Recognition of a helical surface on profilin by a nanobody

A protein surface that mixes aromatic and aliphatic side chains with charged ones poses a double problem: a binder must cover the nonpolar patches while leaving the charges either solvated or paired. The target in this case, the actin-binding protein profilin from a jawed vertebrate, presented such a site, built largely from helices.

Target sequence: MSWQSYVDNLMADGSCQDAAIVGYTDAKYVWASSEGGTFSGITADEIDVIVGKDREAFFTNGLTLGKKKCSVIRDSLPLDGDWTMDIRTKSQGGEPTYNVSVGRAGKVLVLVMGKEGTHGGQLNKKAFSMAEYLRRAGY

Starting nanobody sequence: EVQLVESGGGLVQPGRSLTLSCAASGSIDSDTVMGWYRQAPGKQRELVAAIIQDLAIYADSVKGRFTISRDNAKNSIYLQMNSLRPEDTALYYCARYKVRRGDRAYWGQGTQVTVSS

Modelled complex:
Amino acid sequence: MSWQSYVDNLMADGSCQDAAIVGYTDAKYVWASSEGGTFSGITADEIDVIVGKDREAFFTNGLTLGKKKCSVIRDSLPLDGDWTMDIRTKSQGGEPTYNVSVGRAGKVLVLVMGKEGTHGGQLNKKAFSMAEYLRRAGY
Amino acid sequence: EVQLVESGGGLVQPGRSLTLSCAASGSIDSDTVMGWYRQAPGKQRELVAAIIQDLAIYADSVKGRFTISRDNAKNSIYLQMNSLRPEDTALYYCARYKVRRGDRAYWGQGTQVTVSS
């Protein structure tokens, strides 16, 4: 089973425009992502911001994902039993904003970006569920 | 409450095959994970294989030799174990959980697999 199979599974219901599995421990890089999507460009520095101990600065300063500027809406990534973070892309040049959710497993992050109009709660559930599957499997 | 009943364990020679079965009393929905874990004497319980819908995960030590499958009509999963080795000797447990907040895992009592010449 390749890591691309997990991305394909996340994308299968058509609600997402992008998905990725990203390592955040020793293998701190994108393991698999949608071809041509924003998440393929996620860097180690961007991963460090997401999993870092500073849980406050990104509410003021935002963060980036594959150089795309984003706002942080809700952070429960360190909270046991939740392990999720909700993010929204910033509009540059009048484009729509998109909801993003991050789910944290033991070694990987699951990221999903919705299509225009996809509800943030749906994305949060999707990220949580895949991350929980991977966590219980040892990832 | 969900009950899990494993079967199919036994004593086999190296290089042979076994099929384990696990029947669950609860429904298997799209958010239900079923899996196999094993525990050898003096070792920690470890993942062997798990499946949700059609997406399977395998431990590196069993990739290419073991195949997990599932029959939703029978609320059952199976583990086809080929090319068995002495290091596969363990008590094999079936597990079931849903991928949602607050859900607990359910475990079977286990079925023994012993690989010995």

All structures and binding effects described here were computed, and only experiment could confirm them. Residues are numbered sequentially along each chain, not by an antibody convention. Each round made substitutions in the best nanobody so far, called the template, and was judged against it.

1. Isoleucine 57 was changed to threonine and arginine 101 to leucine. Ile57, in CDR2, had rested on profilin's Tyr133, Ala137 and Tyr139. Arg101, in CDR3, had formed a salt bridge with target Asp82, hydrogen-bonded to Thr84 and Asn124, and lain against Phe128. Adding these substitutions was predicted to make binding far weaker. No reliable binding mode emerged, and lost nonpolar contact, lost charge pairing or both could have been responsible.

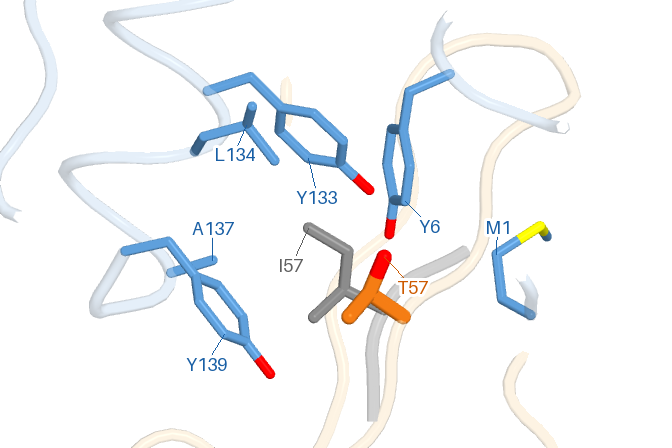
Isoleucine 57 to threonine, overlaid on the template's pose near target Tyr133, Ala137 and Tyr139, with the old side chain gray, the new one orange and target residues blue. Throughout, dashed lines are the polar contacts of just the one model drawn; the description keeps to bonds found in a majority of the models.

2. Isoleucine 51 was changed to aspartate and aspartate 103 to glutamine. Ile51 had only grazed target Tyr133, while Asp103 had shared a backbone hydrogen bond with target Arg136. Against the template, this variant was expected to bind far more weakly. Its position on profilin was uncertain; one possible cause was the charge introduced at a normally inward-facing nanobody position.

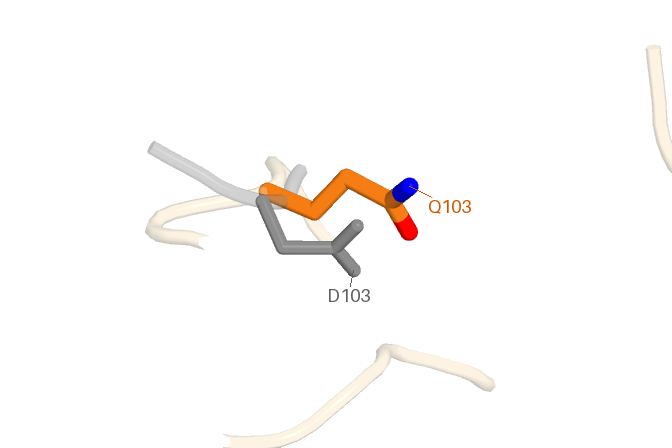
Aspartate 103 to glutamine, overlaid on the template's pose, with no target residue near enough to draw.

3. Tyrosine 97, a CDR3 residue that lay against target Arg136, was changed to glutamine. Once this substitution was made, the modelled interaction was severely undermined. No convincing complex formed. An aromatic ring offers arginine a broad, electron-rich face, which a flexible amide probably could not replace.

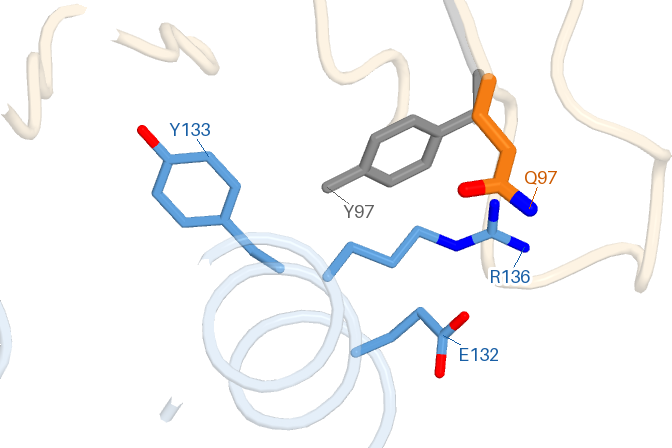
Tyrosine 97 to glutamine, overlaid on the template's pose beside target Glu132, Tyr133 and Arg136.

4. Valine 33, in CDR1 and in contact with target Tyr133, was changed to tyrosine. Computed affinity declined steeply relative to the template. The variant could not be placed with confidence, perhaps because a space suited to valine could not accept a large ring.

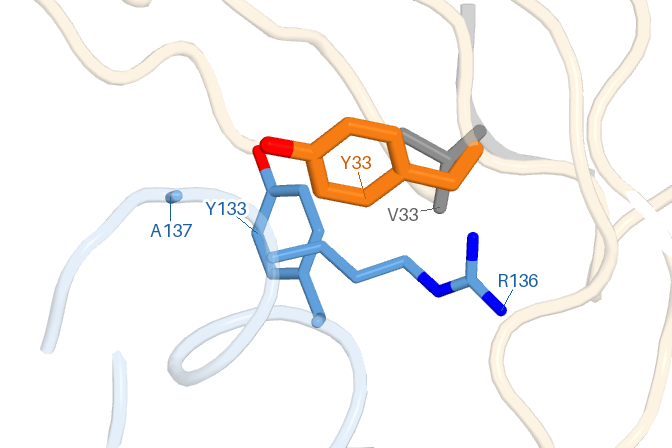
Valine 33 to tyrosine, overlaid on the template's pose near target Tyr133, Arg136 and Ala137.

5. Isoleucine 51 was changed to leucine and tyrosine 97 to asparagine. The former had brushed target Tyr133, and the latter had supported target Arg136. Together the substitutions were predicted to weaken binding greatly. No dependable arrangement was found. Loss of the ring was a plausible cause, as in round 3, although this pair did not separate the two effects.

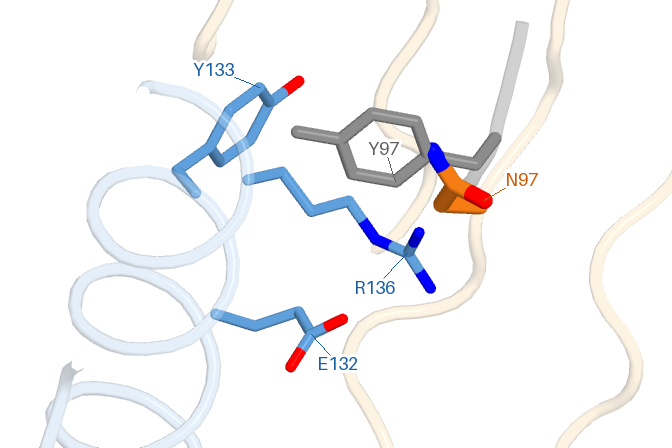
Tyrosine 97 to asparagine, with target Glu132, Tyr133 and Arg136.

6. Valine 99 was changed to leucine. This CDR3 valine had nestled against profilin's Ser129, Glu132 and Tyr133, with a backbone hydrogen bond to Ser129. Compared with the template, the variant was a much weaker predicted binder. Its contacts could not be assigned. Since both side chains are nonpolar, the likely difficulty was leucine's longer reach and different branching.

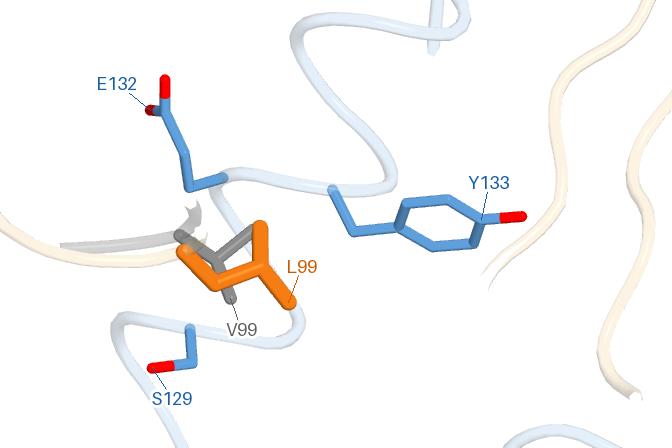
Valine 99 to leucine, with target Ser129, Glu132 and Tyr133.

7. Alanine 56, a CDR2 residue in marginal contact with target Met1, Tyr6 and Tyr133, was changed to proline. With this substitution, the modelled interaction was greatly strengthened, and the variant became the template. Proline touched the same residues just as lightly, and binder Leu55 lost contact with target Met1, so contacts did not explain the gain. Proline may have restrained the loop in a shape suited to binding.

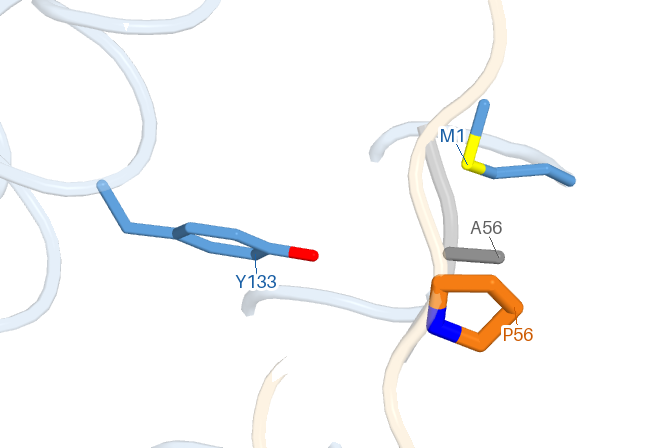
Alanine 56 to proline, with target Met1 and Tyr133.

8. Proline 56 was changed to phenylalanine, tyrosine 58 to leucine and arginine 101 to isoleucine. Pro56 had skimmed the target, Tyr58 had leaned on its Met1, and Arg101 had engaged its Asp82, Thr84, Asn124 and Phe128. In silico, affinity fell far below the template's. No trustworthy complex resulted. The variant gave up both a backbone restraint and a charged partner for the target, and either might have mattered.

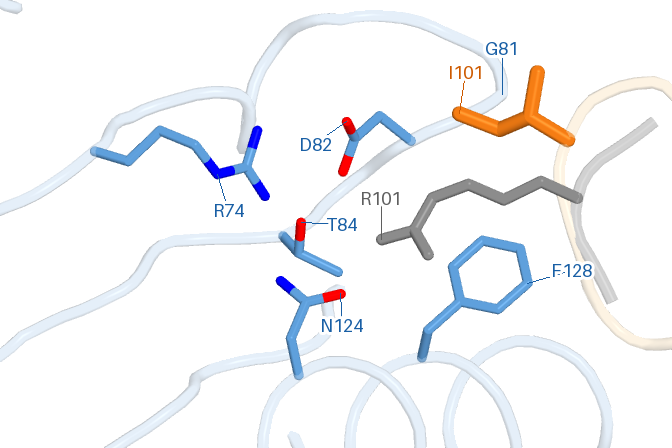
Arginine 101 to isoleucine, with target Arg74, Asp82, Thr84, Asn124 and Phe128.

9. Isoleucine 51 was changed to tryptophan, leucine 55 to alanine and proline 56 to tryptophan. Ile51 and Pro56 had scarcely met profilin, whereas Leu55 had covered its Tyr6, Asn9, Met130 and Tyr133. Adding all three substitutions was expected to make binding far weaker. The binding geometry was unresolved. Lost leucine packing and crowding by the tryptophans were both reasonable explanations.

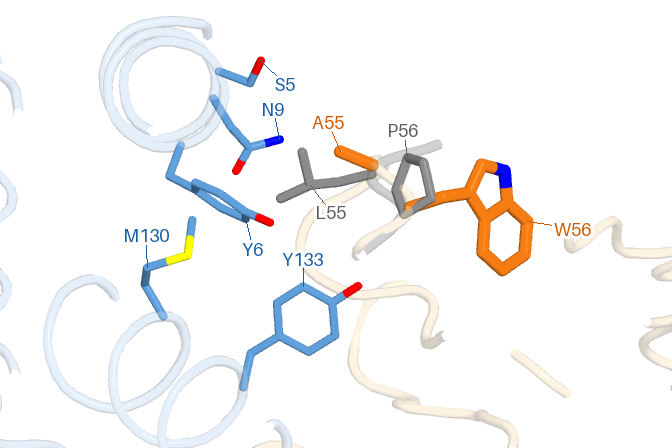
Leucine 55 to alanine and proline 56 to tryptophan, overlaid on the template's pose near target Tyr6, Asn9, Met130 and Tyr133.

10. Tyrosine 97, still resting on target Arg136, was changed to leucine. Set against the template, the variant was predicted to bind far more weakly. It found no well-defined position, suggesting that nonpolar bulk alone could not stand in for tyrosine.

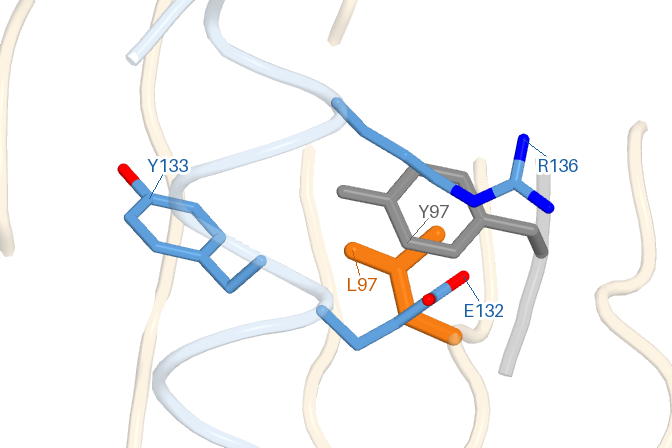
Tyrosine 97 to leucine, with target Glu132, Tyr133 and Arg136.

11. Isoleucine 52 was changed to tryptophan and arginine 100 to isoleucine. Ile52 had pressed on target Tyr133, while Arg100 had hardly reached target Phe128. Once both were made, the computed interaction was strengthened, and both were carried forward. Trp52 spanned target Ser129, Met130 and Tyr133, with a backbone hydrogen bond to the last, while Ile100 remained peripheral. Binder Asp31 gained a salt bridge to target Lys125 and binder Gln53 a hydrogen bond to target Asn9, although binder Leu55 stopped packing against Tyr133. The broad indole was the likelier contributor, but was not tested alone.

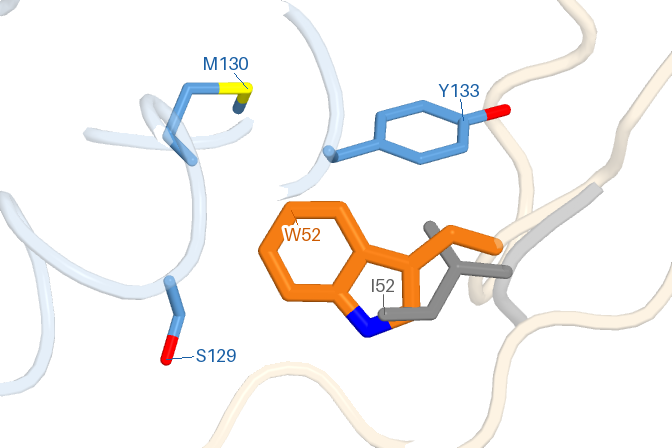
Isoleucine 52 to tryptophan, with target Ser129, Met130 and Tyr133.

12. Glutamine 53, the CDR2 residue hydrogen-bonded to target Asn9, was changed to tyrosine. Predicted affinity declined relative to the template. Tyr53 only brushed Asn9, and the binder also lost Asp31's salt bridge and the hydrogen bond from its framework Tyr37 to the backbone of target Arg136. An amide apparently suited the asparagine better than a bulky phenol did.

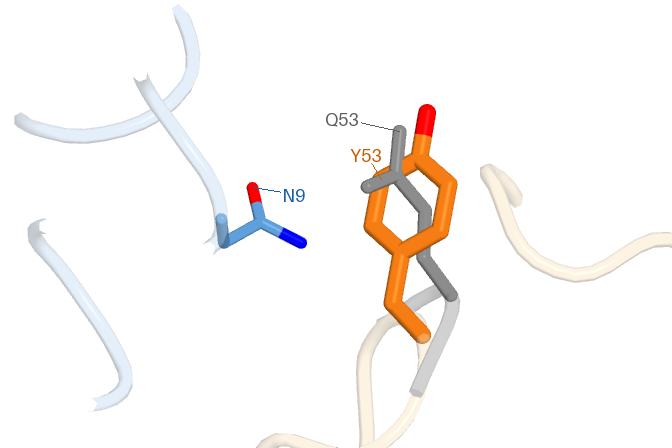
Glutamine 53 to tyrosine, with target Asn9.

13. Tyrosine 97, the neighbour of target Arg136, was changed to asparagine, this time alone. The substitution was expected to make binding far weaker. No credible complex was obtained, which indicated that this short amide was poorly tolerated even without the change at position 51.

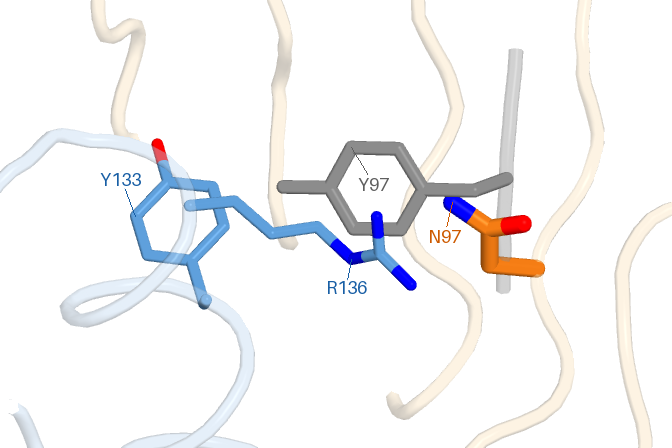
Tyrosine 97 to asparagine, with target Tyr133 and Arg136.

14. Isoleucine 57, then lying against target Tyr133 and Ala137, was changed to leucine. Variant and template were predicted to bind about equally, and the template was retained. Leu57 kept the same partners, although binder Tyr37 lost its hydrogen bond to target Arg136. This patch seemed to accept either branching pattern in an aliphatic side chain of this size.

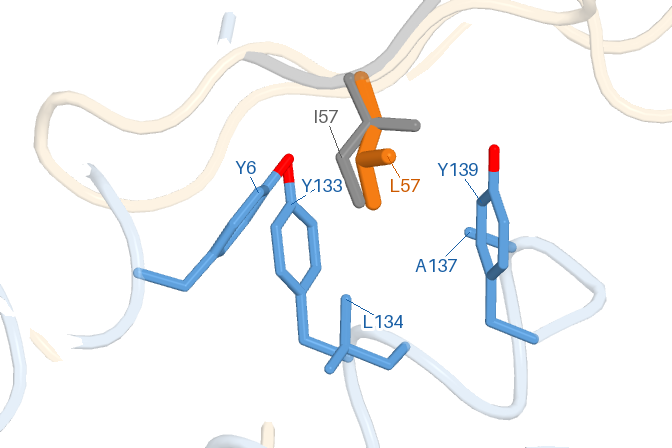
Isoleucine 57 to leucine, with target Tyr133, Ala137 and Tyr139.

15. Isoleucine 51 and leucine 55 were each changed to tryptophan, and arginine 101 to tyrosine. On profilin, Ile51 had grazed Tyr133, Leu55 had covered Ser5, Tyr6, Asn9 and Met130, and Arg101 had paired with Asp82. Versus the template, modelled binding was far weaker. Trp55 kept a backbone hydrogen bond to target Tyr133 but packed only against Asn9, which lost its bond to binder Gln53. Tyr101 lay on target Gly81, Trp83 and Phe128 without arginine's salt bridge or hydrogen bonds. The added rings apparently did not repay these losses.

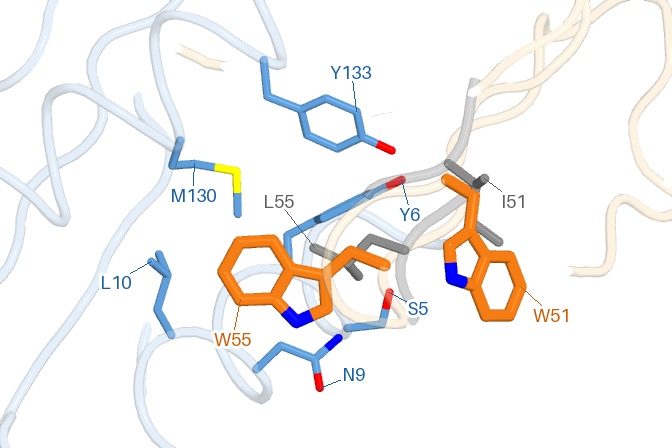
Leucine 55 and isoleucine 51 to tryptophan, with target Ser5, Tyr6, Asn9, Met130 and Tyr133.

16. Aspartate 31, the CDR1 residue paired with target Lys125, was changed to glycine. With this substitution, the predicted interaction was severely undermined. No reliable placement remained. Removing the salt bridge probably contributed, and glycine may also have loosened the loop.

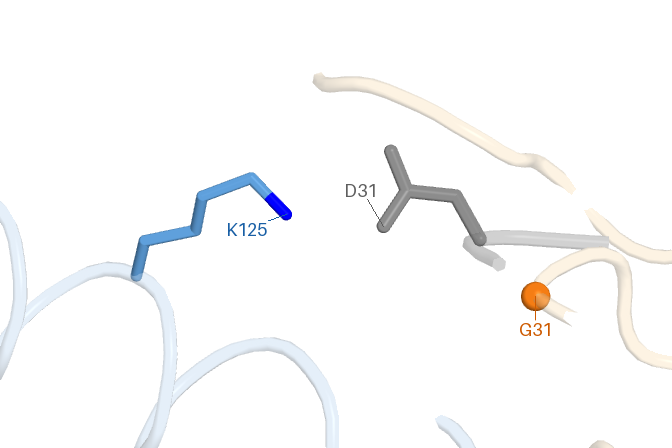
Aspartate 31 to glycine, overlaid on the template's pose beside target Lys125.

17. Isoleucine 100 was changed back to arginine, aspartate 103 to serine and alanine 105 to tyrosine. All had made only glancing contact, Ile100 with target Phe128 and the others with target Arg136. In silico, affinity improved, and the variant became the template. Ser103 made a backbone hydrogen bond with Arg136 and Tyr105 settled against it, while Arg100 stayed peripheral. Binder Tyr37 and Arg101 lost hydrogen bonds to target Arg136 and Thr84, respectively, and binder Val99 drew away from target Glu132. Fuller enclosure of Arg136 may have outweighed these losses, though no single substitution could be credited.

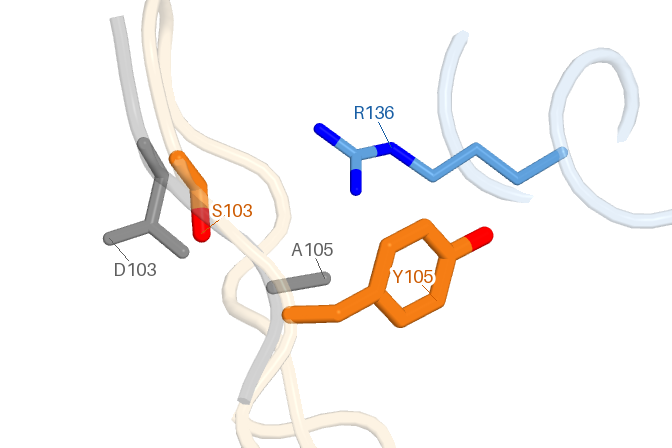
Aspartate 103 to serine and alanine 105 to tyrosine, with target Arg136.

18. Tyrosine 97 was changed to leucine and arginine 100 to tryptophan. Tyr97 had flanked target Arg136, and Arg100 had just reached target Phe128. Adding the pair was predicted to make binding far weaker. Leu97 still met Arg136, and Trp100 spread over target Gly121, Asn124, Lys125 and Phe128, hydrogen-bonding to Asn124. However, binder Val99 lost its packing against target Tyr133, and binder Ser103 its bond to Arg136. Given round 10, the missing tyrosine probably cost more than any new contact supplied.

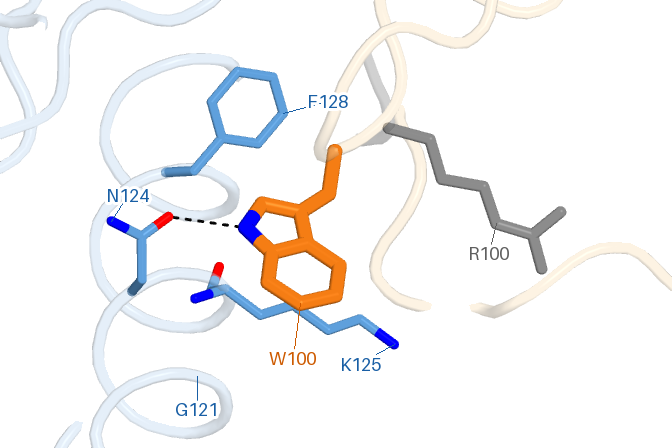
Arginine 100 to tryptophan, with target Gly121, Asn124, Lys125 and Phe128.

The best design was that of round 17, predicted to bind far better than the starting nanobody. It differed from the start by Trp52, Pro56, Ser103 and Tyr105.

Final sequence: EVQLVESGGGLVQPGRSLTLSCAASGSIDSDTVMGWYRQAPGKQRELVAAIWQDLPIYADSVKGRFTISRDNAKNSIYLQMNSLRPEDTALYYCARYKVRRGSRYYWGQGTQVTVSS

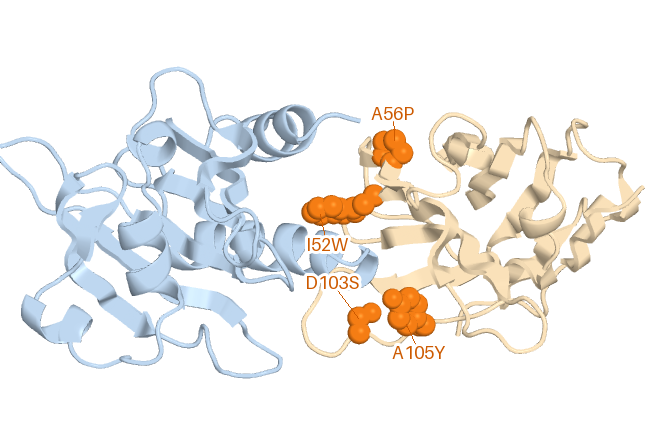
The whole final complex, with profilin pale blue, the nanobody pale orange and the side chains that differ from the start as orange spheres.

The predictions favored a closely fitted nonpolar surface around profilin's Tyr133. On the binder, this meant compact valines at 33 and 99, tryptophan at 52, and isoleucine or leucine at 57. Binder Leu55 reached across to the target's N-terminal helix, with proline preferred beside it at 56. Target Arg136 was best served by tyrosine at binder position 97, accompanied in the best design by Ser103 and Tyr105.

Around this core, the predictions favored matched polar partners: binder Asp31 for target Lys125, binder Gln53 for target Asn9, and binder Arg101 for target Asp82, although Arg101 lay near the like charge of target Arg74 and was never varied alone. They disfavored the larger side chains tried at 33, 53 and 99, an amide or leucine at 97, glycine at 31, and combinations that gave up Leu55 or Arg101.